How does a protein grip a site that is part strand edge and part helix surface? That is the problem posed by the putative toxin RelE1 from Nitrosotenuis. A strand offers backbone hydrogen bonds, which demand exact geometry, while the neighbouring helices mix greasy side chains with charged ones. Our binder, a nanobody, has to suit both. All structures and binding outcomes here are computed predictions, with no measurement behind them.

The target sequence: MFEVNAKNSVLKFIKKTDSKTRQRLKDIIITLKDNPVPARIYDVANLKGFDSTYRLRIGSLRLVYDVFWVDKKILLHKIETRESVYESM

The starting nanobody: DVQLVESGGGLVQPGGSLRLSCAASGRSFSDYSMGWFRQAPGKEREFVVAINPGGRTLDAVSLEGRFTISRDNAKNTVYLQINSLRPEDTAVYYCASVRGSVSNPELWELLIAYWGQGTLVTVSS

A model of the two together, with the target as the first chain:
Amino acid sequence: MFEVNAKNSVLKFIKKTDSKTRQRLKDIIITLKDNPVPARIYDVANLKGFDSTYRLRIGSLRLVYDVFWVDKKILLHKIETRESVYESM
Amino acid sequence: DVQLVESGGGLVQPGGSLRLSCAASGRSFSDYSMGWFRQAPGKEREFVVAINPGGRTLDAVSLEGRFTISRDNAKNTVYLQINSLRPEDTAVYYCASVRGSVSNPELWELLIAYWGQGTLVTVSS
Repeated sequence: MFEVNAKNSVLKFIKKTDSKTRQRLKDIIITLKDNPVPARIYDVANLKGFDSTYRLRIGSLRLVYDVFWVDKKILLHKIETRESVYESM
Repeated sequence: DVQLVESGGGLVQPGGSLRLSCAASGRSFSDYSMGWFRQAPGKEREFVVAINPGGRTLDAVSLEGRFTISRDNAKNTVYLQINSLRPEDTAVYYCASVRGSVSNPELWELLIAYWGQGTLVTVSS
């Protein structure tokens, strides 16, 4: 089972978002702890150009996270909108 | 389902010590991180300390190490030892559980699966 942490930007998003989105994030994080790449349940794929960084779609949002396979750790990196994909690097 | 029952609260003098217990019912206790939160009158509930399934602890920095968590998987029980008690430690103390490991106190608040009903600790001279 994977240990989960989050960057401050993700924590701030969780505090500010609506209760429906917060519940979806909770369910996703619970799933990631058992299966870091839950492709059968969620729209998840590697982030372009990265081997151990993934993006997971949450409606109009994307969760970007890093998986440290050897240490069995997950870092929730950021949450971004679809519009920011062209500007995000 | 899991039920959590806290006990051991009471009235203590400043500088004293107190040991709280949390008995858990249900299966897979050893798969859960166990944690303590507290809520003082008129304040928001805050994280105190947690222990993961492997025995690693996560402490709130502001509490200066006066709070020690331990677990007994054979008895499905988690303990909170509170030392050098201060009047500001007066609060209802809640036991909580999260499946697996979480290394961030703010994620703990999101991911809690079960809450206890609380036990009151009063620190007064």

Numbering runs sequentially along each chain, without an antibody scheme. The nanobody works mainly through its CDR3 loop, which runs along the target's strand at Glu3 to Ala6 and reaches helical residues from Leu11 to Asp34. Every swap is in CDR3 unless noted. Each design is compared with the working design, the best so far, which at first is the starting sequence.

## Design 1: Positions 98 and 99

We begin with Val98→Ser + Arg99→Tyr. Val98 only grazes the target's Lys33. Arg99 lies against Met1, hydrogen-bonds with Lys33 through the backbone and forms a salt bridge with Asp34.

The design is predicted to bind worse. Ser98 has no lasting contact. Tyr99 rests on the target's Ile30 and Lys33 and keeps the hydrogen bond, but a neutral ring cannot replace the salt bridge. The binder's Ser101 and Ser103 also lose their backbone bonds to the target's Val4. Both losses may contribute.

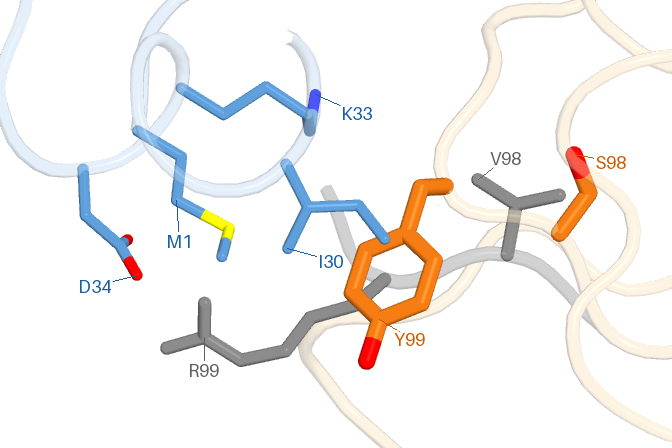
Arg99→Tyr + Val98→Ser near the target's Met1, Ile30, Lys33 and Asp34, with old side chains gray, new ones orange and target residues blue. The close-ups each come from a single predicted structure, whose polar contacts are dashed; the text goes by what most predictions agree on, which may be fewer bonds.

## Design 2: Position 100

Gly100→Ser adds a side chain where the binder just brushes the target's Met1 and Lys33.

This is a far poorer predicted binder, with no reliable placement on the target. Glycine fits tight spaces and adopts backbone angles that other residues resist, and the loop may need either property. A residue can matter while touching very little.

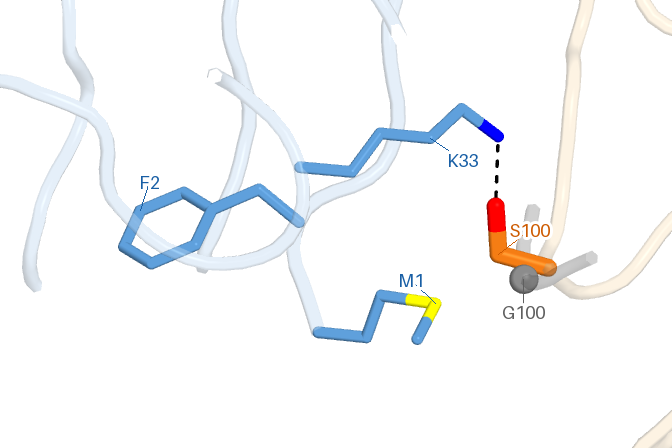
Gly100→Ser beside the target's Met1, Phe2 and Lys33.

## Design 3: Positions 98 and 101

In Val98→Pro + Ser101→Ile, the valine is marginal to the interface, whereas the serine sits against the target's Glu3 and pairs backbone to backbone with Val4.

The pair comes out far behind in the prediction, and the binding geometry is uncertain. Proline could distort the base of the loop, or isoleucine could crowd the strand. We cannot separate these effects.

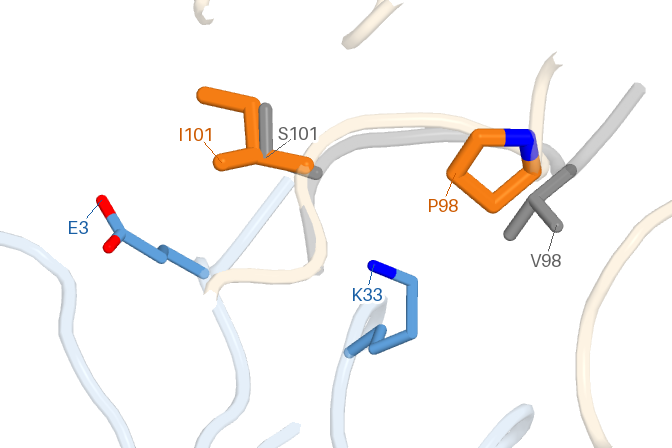
Ser101→Ile + Val98→Pro with the target's Glu3 and Lys33.

## Design 4: Positions 102 and 110

Next is Val102→Leu + Leu110→Gly. Val102 skims the target's Glu3, Val4 and Lys33, while Leu110 nestles against Ile14, Arg22 and Lys26.

Predicted binding is much worse, and no convincing complex emerges. Arginine and lysine have hydrocarbon stems that, together with Ile14, make a good seat for leucine. Glycine would leave that seat empty, a plausible cause, although the larger residue at 102 may share the blame.

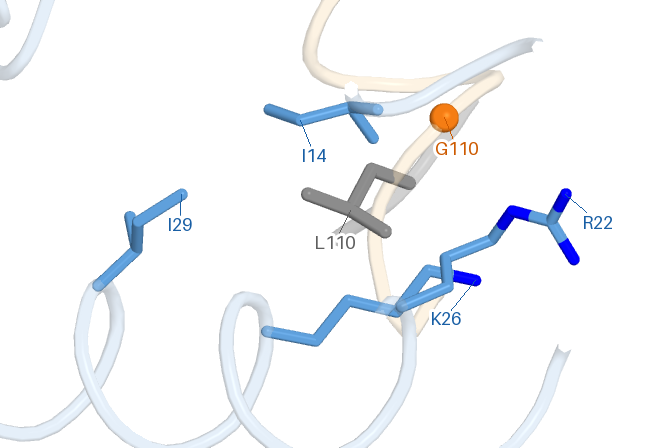
Leu110→Gly facing the target's Ile14, Arg22, Lys26 and Ile29.

## Design 5: Positions 104 and 107

Asn104→Val + Leu107→Ile alters two residues that touch the target's Leu11. Asn104 also hydrogen-bonds to Asn5, and Leu107 covers Val4, Asn5 and Ala6.

The design is predicted to bind better, and it becomes the working design. Val104 makes only glancing contact, and Ile107 settles on Ala6 and Leu11. The backbone bond to the target's Lys33 passes from Arg99 to Ser101. Contacts alone do not explain the gain, since several disappear. Perhaps these branched, nonpolar residues steady the loop beside a greasy patch.

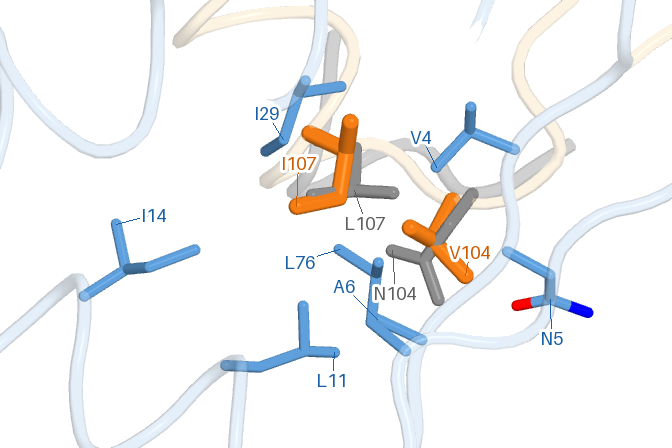
Leu107→Ile + Asn104→Val among the target's Val4, Asn5, Ala6, Leu11 and Ile14.

## Design 6: Position 107

Ile107→Pro replaces the side chain now resting on the target's Ala6 and Leu11.

The variant falls far behind in the prediction, without a dependable binding arrangement. Proline is also nonpolar, but it has less reach, lacks a backbone NH and constrains the chain. It probably fails to reproduce the packing or the local shape that isoleucine and leucine allow.

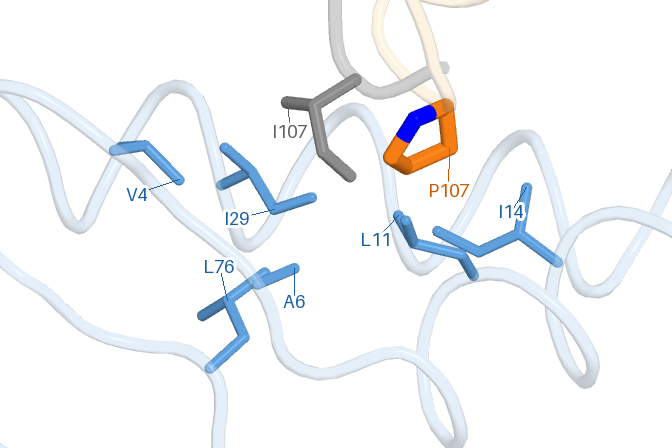
Ile107→Pro, laid onto the earlier design's pose, near the target's Val4, Ala6, Leu11 and Ile29.

## Design 7: Positions 101 and 112

Consider Ser101→Lys + Ile112→His. Ser101 touches the target's Glu3 and makes backbone bonds with Val4 and Lys33. Ile112 scarcely reaches Lys26.

The result is a much poorer predicted binder whose position on the target is unresolved. Lysine might pair with Glu3, but it would also bring bulk and positive charge near Lys33. Crowding would fit Design 3 as well, though the histidine's share is unknown.

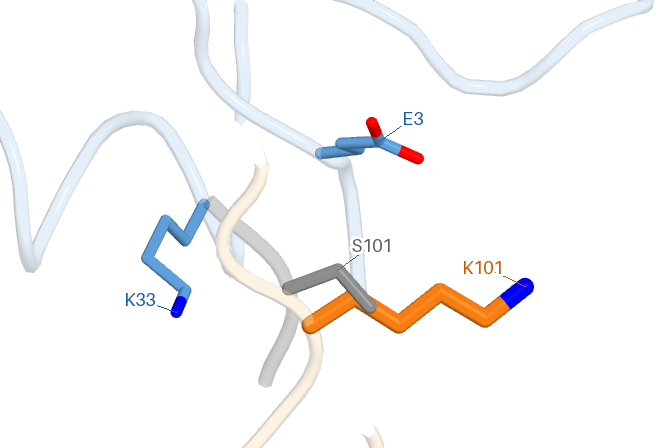
Ser101→Lys between the target's Glu3 and Lys33.

## Design 8: Positions 100 and 103

Gly100→Val + Ser103→Thr enlarges two small residues. The glycine has little contact, while Ser103 hydrogen-bonds to the target's Glu3, pairs with the Val4 backbone and leans on Asn5.

This design is predicted to bind far worse, and the model finds no clear way to seat it. Losing Gly100 was enough for that in Design 2, so we learn little about threonine.

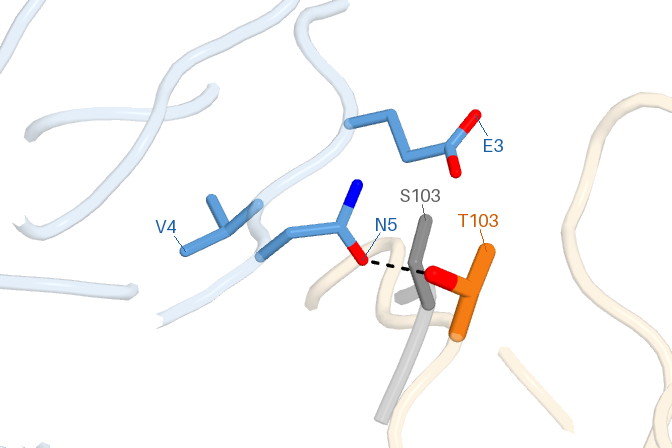
Ser103→Thr along the target's Glu3, Val4 and Asn5.

## Design 9: Positions 56 and 101

Arg56→Lys + Ser101→Asn changes two neighbours of the target's Glu3. Arg56, in CDR2, forms a salt bridge with it, and Ser101 lies against it while bonding to Val4 and Lys33.

The combination comes out behind in the prediction. Lys56 makes no persistent contact, which suggests that charge is insufficient without arginine's reach and broad hydrogen-bonding tip. Asn101 keeps the Glu3 and Lys33 contacts but loses the backbone pairing with Val4. Either change could account for the decline.

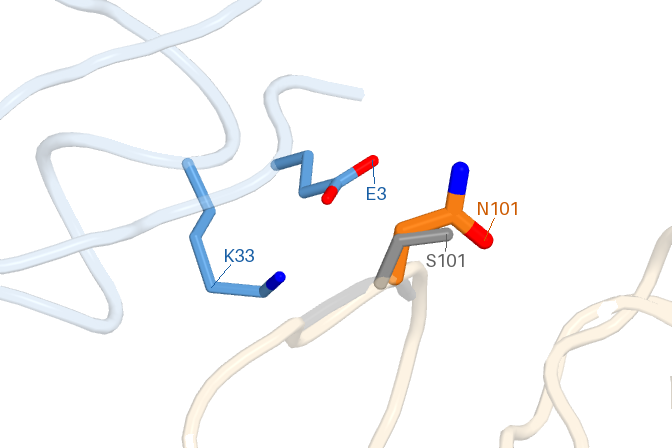
Ser101→Asn next to the target's Glu3 and Lys33.

## Design 10: Positions 100 and 103

Gly100→Ala + Ser103→Asp adds a methyl group near the target's Met1 and Lys33, and puts an acid in place of the serine that bonds to Glu3 and Val4.

It is a far poorer predicted binder, and its docking is not trustworthy. Aspartate may be repelled by Glu3, but the missing glycine could again be explanation enough.

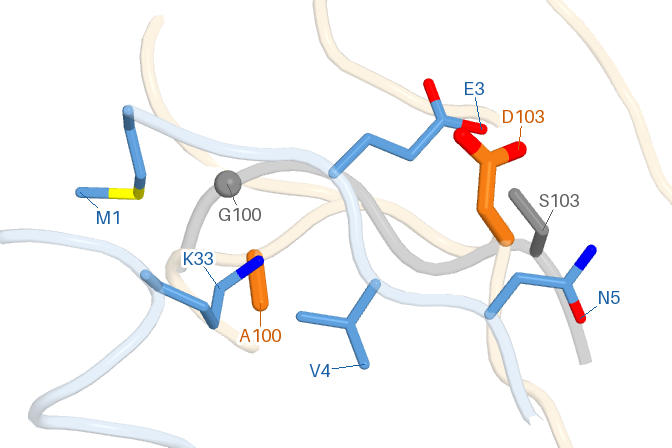
Ser103→Asp + Gly100→Ala, laid onto the earlier design's pose, with the target's Met1, Glu3, Val4, Asn5 and Lys33.

## Design 11: Position 111

Leu111→Phe puts an aromatic ring where leucine meets the target's helical Lys26 and Ile29.

Binding is predicted to be far worse, with no well-defined complex. Both side chains are hydrophobic, so the likely difficulty is shape: a broad, rigid ring may not fit against this helix.

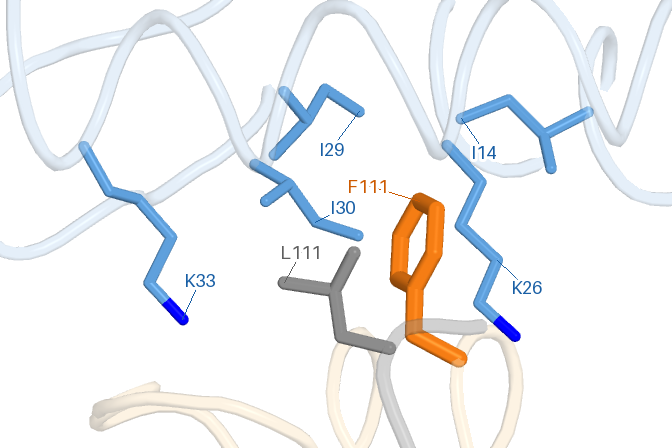
Leu111→Phe near the target's Lys26, Ile29, Ile30 and Lys33.

## Design 12: Positions 99 and 100

With Arg99→Leu + Gly100→Phe, we replace the arginine that touches the target's Met1 and pairs with Asp34, along with the lightly engaged glycine beside it.

The design lands far behind in the prediction and adopts a different pose. Leu99 now lies on the target's Lys26, Ile29 and Ile30, with a backbone bond to Lys33. Phe100 covers Val4 to Ala6, Leu11 and Ile29, much of the surface Ile107 used to face. These new greasy contacts apparently cannot make up for the original arrangement and its salt bridge.

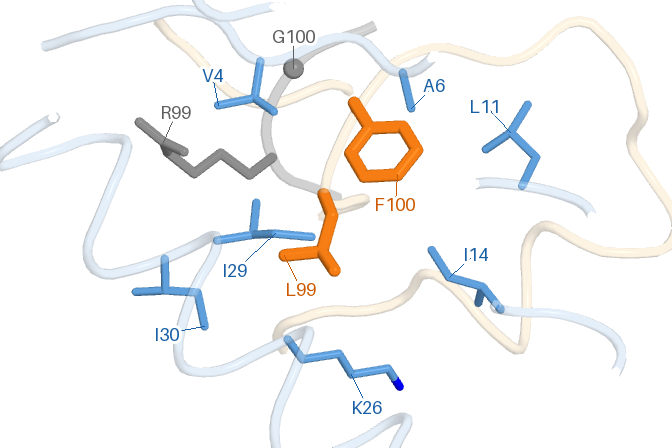
Arg99→Leu + Gly100→Phe, with the old binder laid onto the new pose, near the target's Val4, Leu11, Lys26, Ile29 and Ile30.

## Design 13: Positions 56 and 105

Arg56→Thr + Pro105→Leu changes the CDR2 partner of the target's Glu3 and a proline with no regular target contact.

This one is predicted to bind worse. Neither new residue engages the target consistently, and the binder's Ser103 trades its hydrogen bond to Glu3 for bonds to Asn5 and the Val4 backbone. As in Design 9, the lost salt bridge is a likely cost, though removing proline may also loosen the loop.

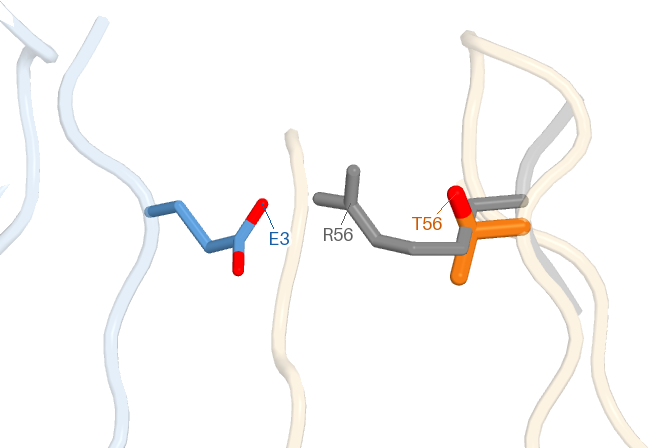
Arg56→Thr opposite the target's Glu3.

## Design 14: Positions 103 and 111

Now take Ser103→Ala + Leu111→Ile. The serine bonds to the target's Glu3 and Val4 and touches Asn5, and the leucine rests on Lys26 and Ile29.

The pair comes out ahead in the prediction, and both swaps enter the working design. Ala103 gives up the Glu3 hydrogen bond but packs against Glu3 and Asn5 and keeps the backbone pairing with Val4, so the hydroxyl appears dispensable. Ile111 keeps leucine's contacts and adds Ile30 and Lys33. Its branching may suit the helix better, but neither swap is tested alone.

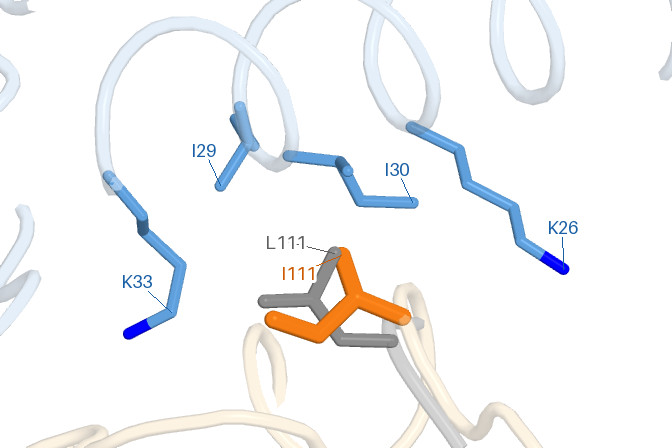
Leu111→Ile against the target's Lys26, Ile29, Ile30 and Lys33.

## Design 15: Position 112

Ile112→Ala trims a side chain that hardly touches the target's Lys26.

This is a better predicted binder, so we carry the swap forward. Ala112 is just as peripheral, and the binder's Leu110 even loses a contact with the target's Leu25. The contacts offer no explanation, so any effect may lie in the loop's own conformation.

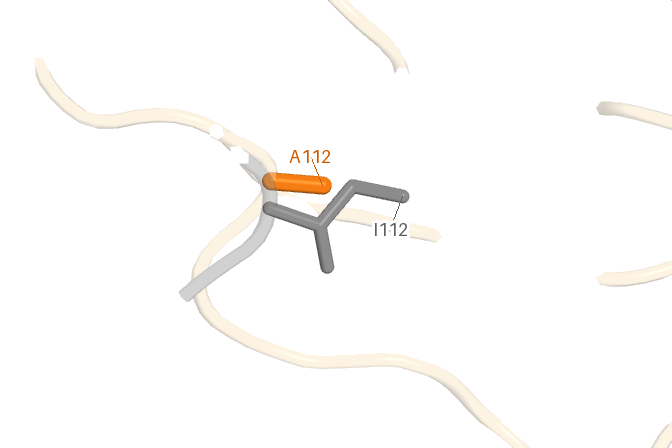
Ile112→Ala, with no target residue close enough to be drawn.

## Design 16: Position 101

Ser101→Tyr places a large ring at the position that touches the target's Glu3 and bonds with Val4 and Lys33.

The design is predicted to bind far worse. Tyr101 retains the Glu3 and Lys33 contacts, and the binder's Leu110 regains the target's Leu25, but the backbone pairing with Val4 disappears, as it did with asparagine. Here the swap stands alone, strengthening the inference that larger side chains hold this stretch of backbone away from the strand.

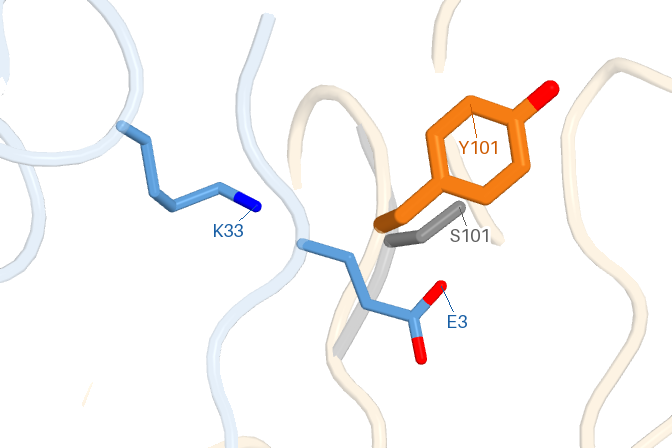
Ser101→Tyr beside the target's Glu3 and Lys33.

## Design 17: Positions 103 and 107

In Ala103→Pro + Ile107→Leu, the alanine packs against the target's Glu3 and Asn5 and pairs with Val4, while the isoleucine touches Ala6, Leu11 and Ile29.

The design comes out far behind in the prediction. Pro103 keeps the packing but loses the backbone bond, as might be expected of a residue with no NH. Leu107 sits on Val4 and Leu11, and Ile111 loses the target's Ile30 and Lys33. A new salt bridge from the binder's framework Glu44 to the target's Lys15 does not compensate. Proline is the likelier cause, since the starting design accommodates leucine at 107.

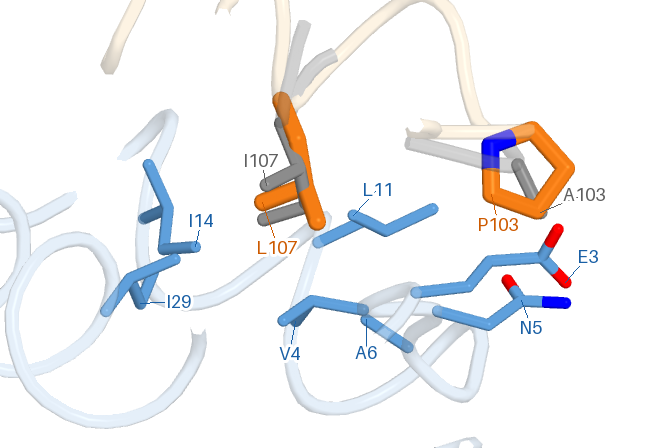
Ile107→Leu + Ala103→Pro along the target's Glu3 to Ala6, Leu11 and Ile29.

## What this target asks of a binder

The best design overall is Design 15, which carries Ser103→Ala + Asn104→Val + Leu107→Ile + Leu111→Ile + Ile112→Ala. It is predicted to bind far better than the starting nanobody, and its interface is modelled with confidence.

Its sequence: DVQLVESGGGLVQPGGSLRLSCAASGRSFSDYSMGWFRQAPGKEREFVVAINPGGRTLDAVSLEGRFTISRDNAKNTVYLQINSLRPEDTAVYYCASVRGSVAVPEIWELIAAYWGQGTLVTVSS

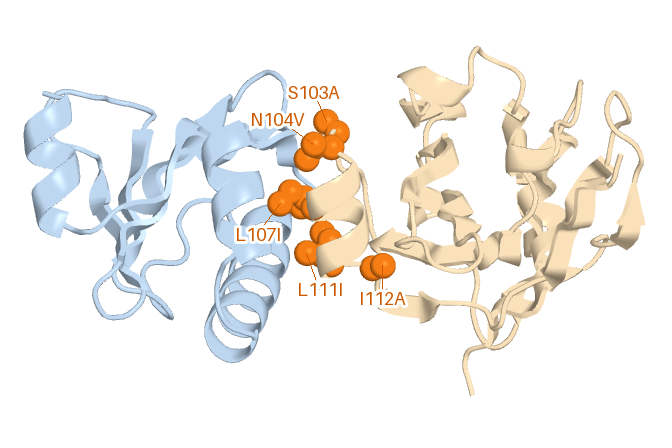
The whole final complex, with the target pale blue, the binder pale orange and the side chains that differ from the start as orange spheres.

Along the target's strand, the predictions favor small binder residues that let the backbones meet: Ser101 and Ala103 pair with Val4, with Gly100 preserved just before them. On the helices they favor aliphatic side chains of the right shape, with Ile107 on Ala6, Leu11 and Ile29, Leu110 on Ile14, Arg22 and Lys26, and Ile111 on Lys26, Ile29, Ile30 and Lys33. At the margin, they favor Ala112 and, as a companion to Ile107, Val104.

The predictions also favor keeping the binder's Arg56 and Arg99 opposite the target's Glu3 and Asp34, although these arginines are only ever changed alongside other swaps. They count most clearly against a side chain at 100, bulk at 101, proline at 107 and an aromatic ring at 111. With less certainty, they also warn against proline at 103 and against stripping the side chain from 110.